Biochemist: The target is the UPF0145 protein CMA63_01400, or possibly one domain of it.

Target sequence: MQPALNLMFSNTETIPGTTIVKSMGVVTGSTVRAKNVFKDIGAGLKNIVGGELKAYTELLQESRNEALYRMLSEAQSRGANAVVNVRFATSSVAGGASELLAYGTAVTVQ

The starting design is a 78-residue minibinder: PGWVLVVDPDPDVSQEDAELVLLILQDILEEGGKDEFDKYAKEAEELGFYVAIEPVDSKEEAIEVAQKYTELFKKLKQ

The predicted pose of the binder on its target:
Amino acid sequence: MQPALNLMFSNTETIPGTTIVKSMGVVTGSTVRAKNVFKDIGAGLKNIVGGELKAYTELLQESRNEALYRMLSEAQSRGANAVVNVRFATSSVAGGASELLAYGTAVTVQ
Amino acid sequence: PGWVLVVDPDPDVSQEDAELVLLILQDILEEGGKDEFDKYAKEAEELGFYVAIEPVDSKEEAIEVAQKYTELFKKLKQ
Repeated sequence: MQPALNLMFSNTETIPGTTIVKSMGVVTGSTVRAKNVFKDIGAGLKNIVGGELKAYTELLQESRNEALYRMLSEAQSRGANAVVNVRFATSSVAGGASELLAYGTAVTVQ
Repeated sequence: PGWVLVVDPDPDVSQEDAELVLLILQDILEEGGKDEFDKYAKEAEELGFYVAIEPVDSKEEAIEVAQKYTELFKKLKQ
């Protein structure tokens, strides 16, 4: 069981009700995605965005939480109490496996 | 060479949907190649997502490029 991390985070530039008093730079976390063979492209993105594919939703939640936890752990190690501008990206580099990348700016808020 | 893919929502689309579109477009790129990816990336843009893909040589470069596009997309939303 992973220990709980007591850091605030948001995809916004600030956390409402707080003031950023220090920045500790970019923090990242990543996880290797299990490859999915997505062969039913005939459904179109419109139907998929409407929440029709539970398997993608579950994979997203698991990978998102893992990458996010790793990013927050790095932020905590730098003495931050929050991460702002949280975003995700995917990449494929040497080695063939795709990764989900979480990144944001580690800050101290009051 | 590798690549990095970034998907960001416009203000009326949820971040969770952008993250799902991100995974779907990545699977399309890996299974269907660039031409198929371009088709569905255009569909995503019509649905309110900003999409960028760029070649990179390392994970560190991927993060730098992703941050560049995130800042660019912020300006486009203003």

Where does it sit?

Structural biologist: Across the target's strands, including Arg87 to Ser91 and Tyr103, and against a greasy helical patch around its Ile41, Leu45 and Leu60. Every structure and binding effect here is computed, not measured. Each variant makes substitutions in the best binder design so far and is compared with it.

Biochemist: Tyr40, in the binder's second helix, rests on target Ile41 and Leu45. Does Tyr40Val gain or lose affinity?

Structural biologist: Neither, as predicted. Valine reaches both residues, so the ring seems dispensable. The starting design stays.

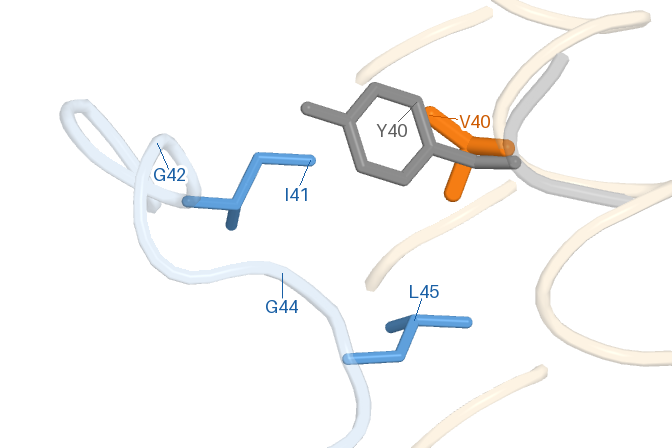
Tyr40Val beside target Ile41 and Leu45, with the old side chain gray, the new one orange and target residues blue. In every panel, a dashed line is a polar contact in that particular model; the description keeps to bonds found in a majority of the models.

Biochemist: Ile28, in the first helix, also touches target Ile41. Any binding penalty from Ile28Asn?

Structural biologist: None predicted, and no bonus. Asparagine lies against target Lys39 instead, and gains and losses elsewhere may cancel. Isoleucine stays.

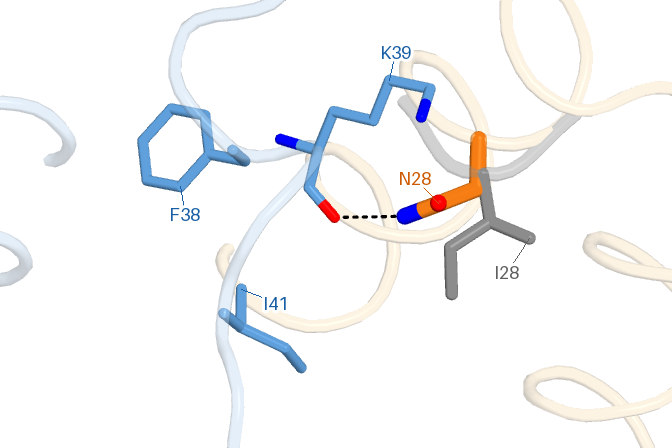
Ile28Asn with target Phe38, Lys39 and Ile41.

Biochemist: In the third helix, Lys74 salt-bridges to target Glu13 and hydrogen-bonds to its Asn85. What is expected of Lys74Arg?

Structural biologist: Likely comparable binding, so lysine remains. Arginine preserves the bridge, but drops the hydrogen bond and approaches the target's similarly charged Arg87.

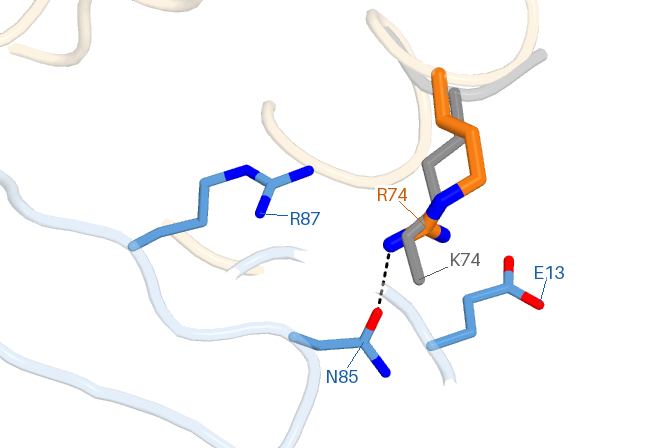
Lys74Arg with target Glu13, Asn85 and Arg87.

Biochemist: Asp8, on the first strand, pairs with that Arg87. Is Asp8Lys deleterious?

Structural biologist: Yes, to predicted binding, and it is discarded. Lysine finds no lasting partner, probably because reversing the charge replaces attraction with repulsion.

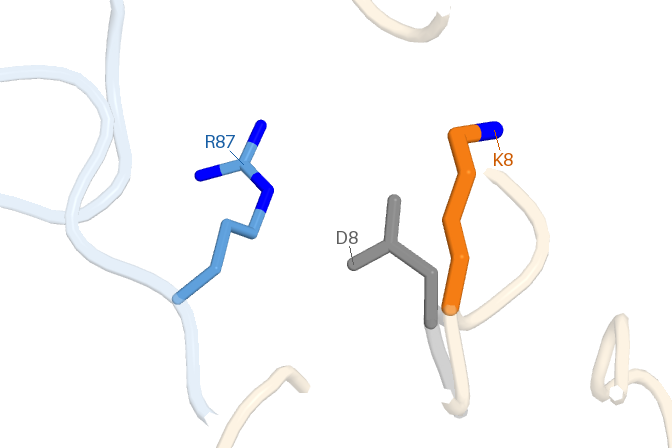
Asp8Lys with target Arg87.

Biochemist: First-helix Leu20 touches target Ile48, Tyr56 and Leu60. Second-helix Glu43 hydrogen-bonds to the target backbone at Leu45 and Lys46. Does Leu20Ile/Tyr40Lys/Glu43Leu gain or lose affinity?

Structural biologist: Modelled affinity is about unchanged, so none is kept. Ile20 meets target Leu53 and Tyr56, while Lys40 and Leu43 both lean on target Leu45. Nonpolar contact may offset the lost hydrogen bonds.

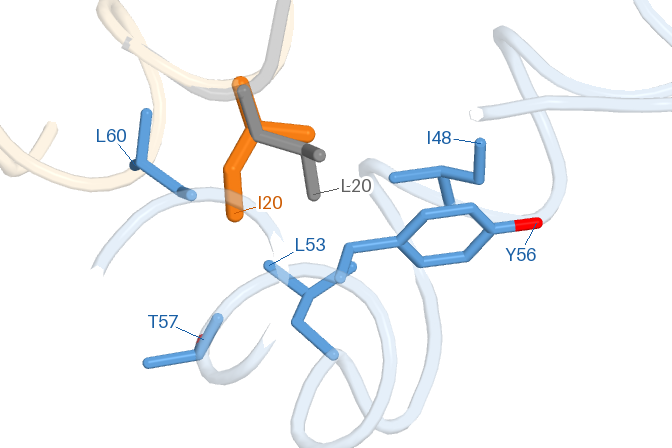
Leu20Ile with target Ile48, Leu53, Tyr56 and Leu60.

Biochemist: First-helix Leu25 only grazes target Leu45. Any penalty from Leu25Met/Tyr40Arg/Glu43Phe?

Structural biologist: No computed penalty or bonus, so we leave it. Methionine is equally peripheral, and Arg40 and Phe43 both cover target Leu45, which seems to accept varied partners.

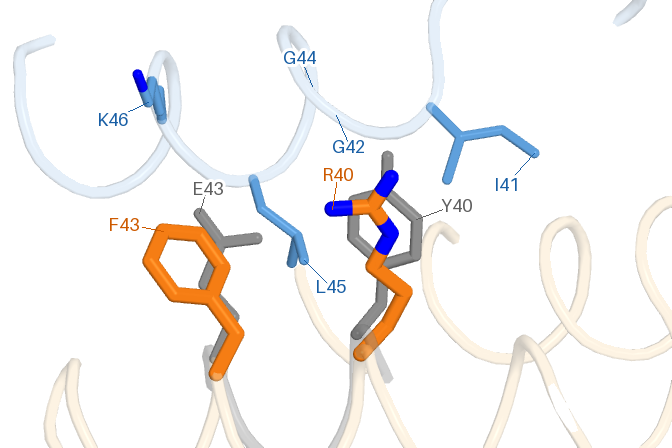
Tyr40Arg/Glu43Phe with target Ile41, Leu45 and Lys46.

Biochemist: Gln26, in the first helix, lies against target Arg33 and hydrogen-bonds to its Thr90 and Ser98. What is the outlook for Gln26Lys?

Structural biologist: Binding is expected to be similar, and glutamine stays. Lysine touches target Thr90 and Ser98 without hydrogen bonds; new contacts from the binder's Trp3 to both may compensate.

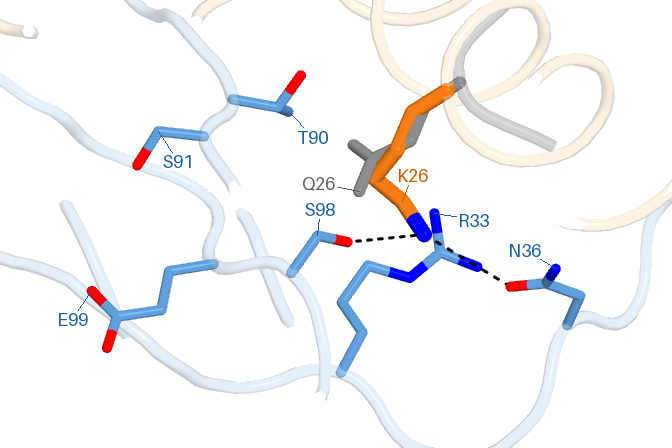
Gln26Lys with target Arg33, Thr90 and Ser98.

Biochemist: Val4, on the first strand, meets target Ser91. In the first helix, Glu16 brushes target Leu60, and Leu22 covers its Phe88, Ala89 and Thr90. Is Val4Ala/Glu16Leu/Leu22Gln harmful?

Structural biologist: Yes, predicted binding weakens, so it is dropped. Leu16 gains contact with target Thr57 and Leu60, but Ala4 hardly reaches the target and Gln22 loses target Phe88. Poorer nonpolar packing is a plausible cause, though no substitution is isolated.

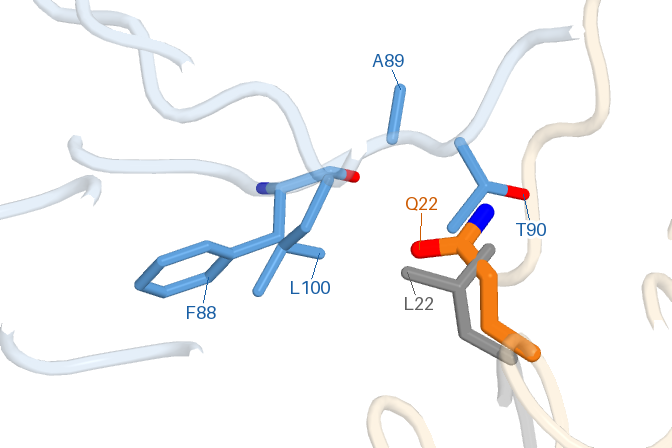
Leu22Gln with target Phe88, Ala89, Thr90 and Leu100.

Biochemist: Gly32, in the first helix, has no stable target contact. Does Gly32Tyr gain or lose affinity?

Structural biologist: It gains predicted affinity and becomes the best design so far. Tyrosine merely skims target Lys39, and the binder's Tyr40 acquires a hydrogen bond to the backbone of target Gly42. That explains little; replacing flexible glycine may steady the helix.

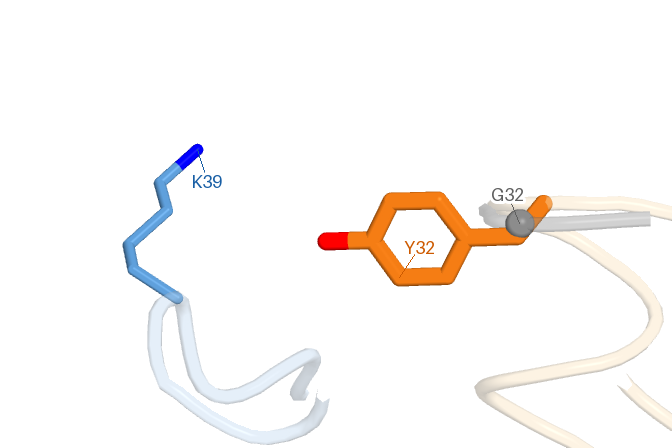
Gly32Tyr with target Lys39.

Biochemist: Third-helix Thr70 hydrogen-bonds to target Tyr103. Any penalty from Thr70Asp?

Structural biologist: None; the prediction is a bonus, and we carry it forward. Aspartate retains the bond and nestles against target Tyr103 and Arg87, while the binder's Lys77 no longer sits near that arginine. Negative charge probably suits this spot, although no salt bridge appears.

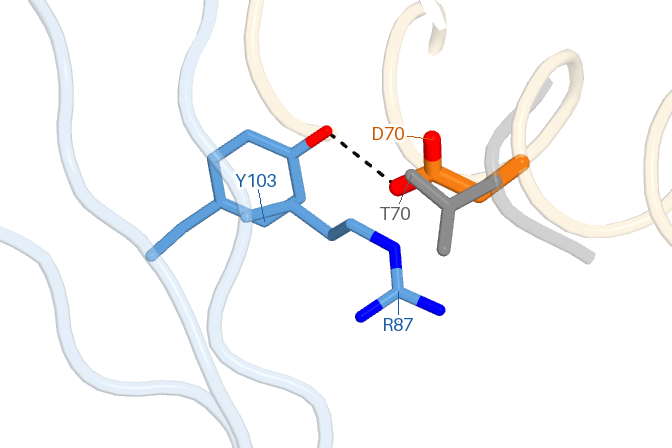
Thr70Asp with target Arg87 and Tyr103.

Biochemist: Tyr40 now hydrogen-bonds to the backbone of target Ile41 and contacts its Gly44 and Leu45. What is expected of Tyr40Gln?

Structural biologist: Likely comparable binding, so tyrosine remains. Glutamine only brushes those three residues, again suggesting a tolerant position.

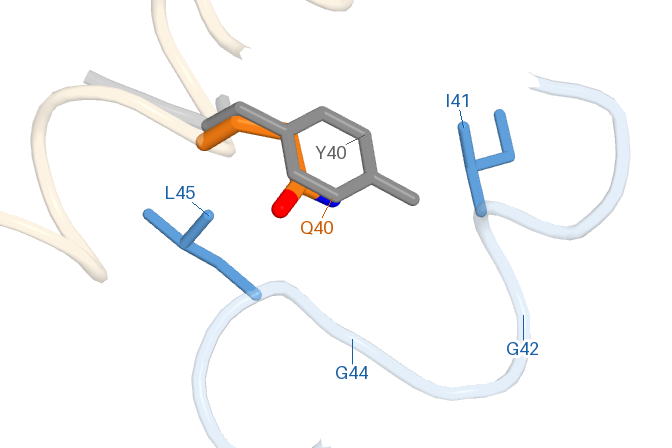
Tyr40Gln with target Ile41, Gly44 and Leu45.

Biochemist: Second-helix Glu36 grazes target Ile41, third-helix Ala62 grazes its Ser91 and Leu101, and Asp70 holds its Tyr103. Is Glu36Val/Ala62Ile/Asp70Ala deleterious?

Structural biologist: Yes, severely in the prediction, and it is rejected. Val36 settles on target Ile41 and Ile62 on target Ser91, but Ala70 gives up the hydrogen bond and the target's Arg87. Binder Trp3 and Lys59 each lose a hydrogen bond too. Removing aspartate could be responsible, as could crowding by isoleucine.

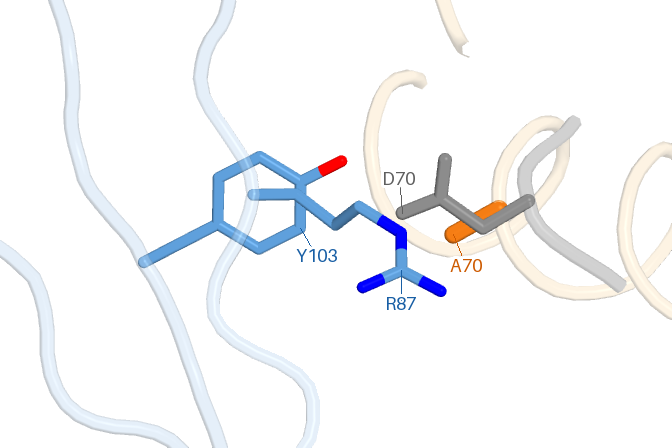
Asp70Ala with target Arg87 and Tyr103.

Biochemist: Leu20 currently touches target Ile48 and Tyr56. Does Leu20Ile alone gain or lose affinity?

Structural biologist: Neither, by the computation, so leucine stays. Isoleucine keeps target Tyr56 and trades Ile48 for Leu60, apparently an even hydrophobic exchange.

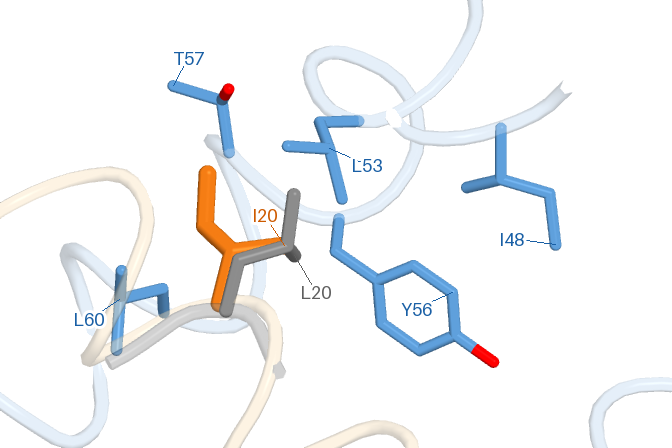
Leu20Ile with target Ile48, Tyr56 and Leu60.

Biochemist: First-helix Glu30 salt-bridges to target Lys35, Tyr40 still lies on its Ile41 and Leu45, and third-helix Ala66 abuts its Tyr103. Any penalty from Glu30Ser/Tyr40Lys/Ala66Lys?

Structural biologist: Yes, a large predicted penalty, and it is set aside. The binder cannot be placed reliably, so there are no contacts to read. Lys40 was tolerated in another combination, which casts suspicion on losing the salt bridge or forcing lysine into alanine's space.

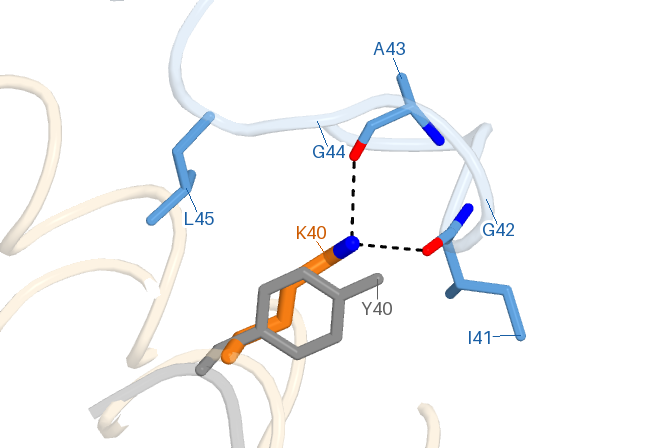
Tyr40Lys with target Ile41, Gly44 and Leu45.

Biochemist: Val13, in a binder loop, makes no consistent target contact. What is the forecast for Val13Phe?

Structural biologist: Binding is likely much the same, so it is not adopted. The ring reaches target Val49, but that contact seems insufficient alone.

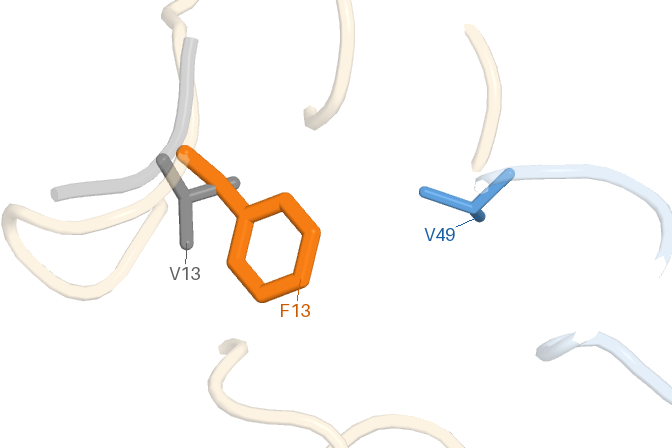
Val13Phe with target Val49.

Biochemist: Like Val13, second-strand Ile53 has no regular target partner, while Gln26 touches target Arg33 and hydrogen-bonds to its Thr90 and Ser98. Is Val13Phe/Gln26Asp/Ile53Leu deleterious?

Structural biologist: No, it is predicted to be advantageous, and all three are kept. Phe13 meets target Val49, and Leu53 stays clear of the interface. Asp26 retains both hydrogen bonds and adds a salt bridge to target Arg33, while binder Glu30 gains bonds to target Ser98. Since Val13Phe alone was neutral, the new charge pair is the likeliest reason, though it is not isolated.

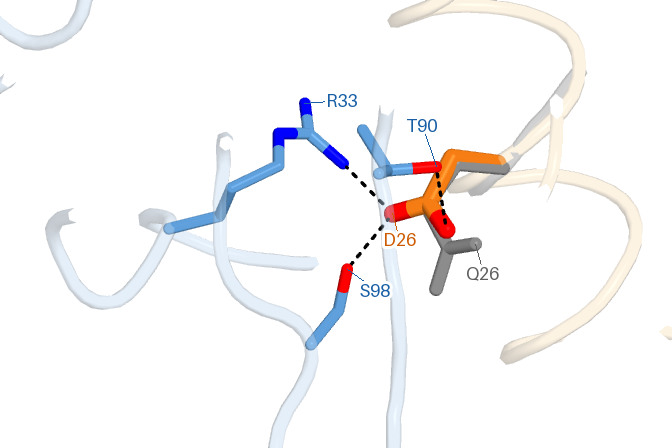
Gln26Asp with target Arg33, Thr90 and Ser98.

Biochemist: Which design is best overall?

Structural biologist: That one, carrying Val13Phe/Gln26Asp/Gly32Tyr/Ile53Leu/Thr70Asp. Its predicted binding is far better than the starting design's, with a confidently modelled interface.

Final sequence: PGWVLVVDPDPDFSQEDAELVLLILDDILEEYGKDEFDKYAKEAEELGFYVALEPVDSKEEAIEVAQKYDELFKKLKQ

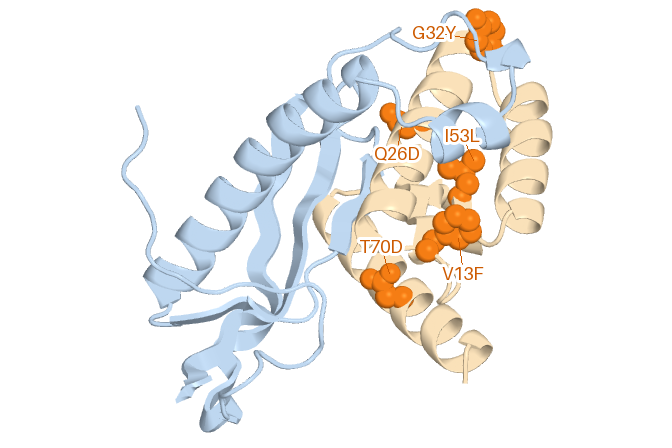
The final complex, with the target pale blue, the binder pale orange and side chains that differ from the start as orange spheres.

Biochemist: What does this target want from a binder?

Structural biologist: The predictions favor acids facing its arginines: binder Asp8 and Asp70 by Arg87, Asp26 and Asp27 by Arg33, and Glu16 and Glu19 by Arg64. The modelled interface also rests on backbone bonds from binder Trp3 and Leu5 to target Ser92 and Thr90, and on nonpolar side chains: Leu22 on target Phe88, Leu23 on target Leu60, and Ile24 on the helical patch.

On the binder, tyrosine is favored over glycine at 32, position 20 accepts leucine or isoleucine, and positions 40 and 43 look permissive. The predictions argue against lysine at 8. Less certainly, since these changes came in groups, they discourage shrinking Val4, making Leu22 polar, removing the acids at 30 and 70, or enlarging Ala62 and Ala66.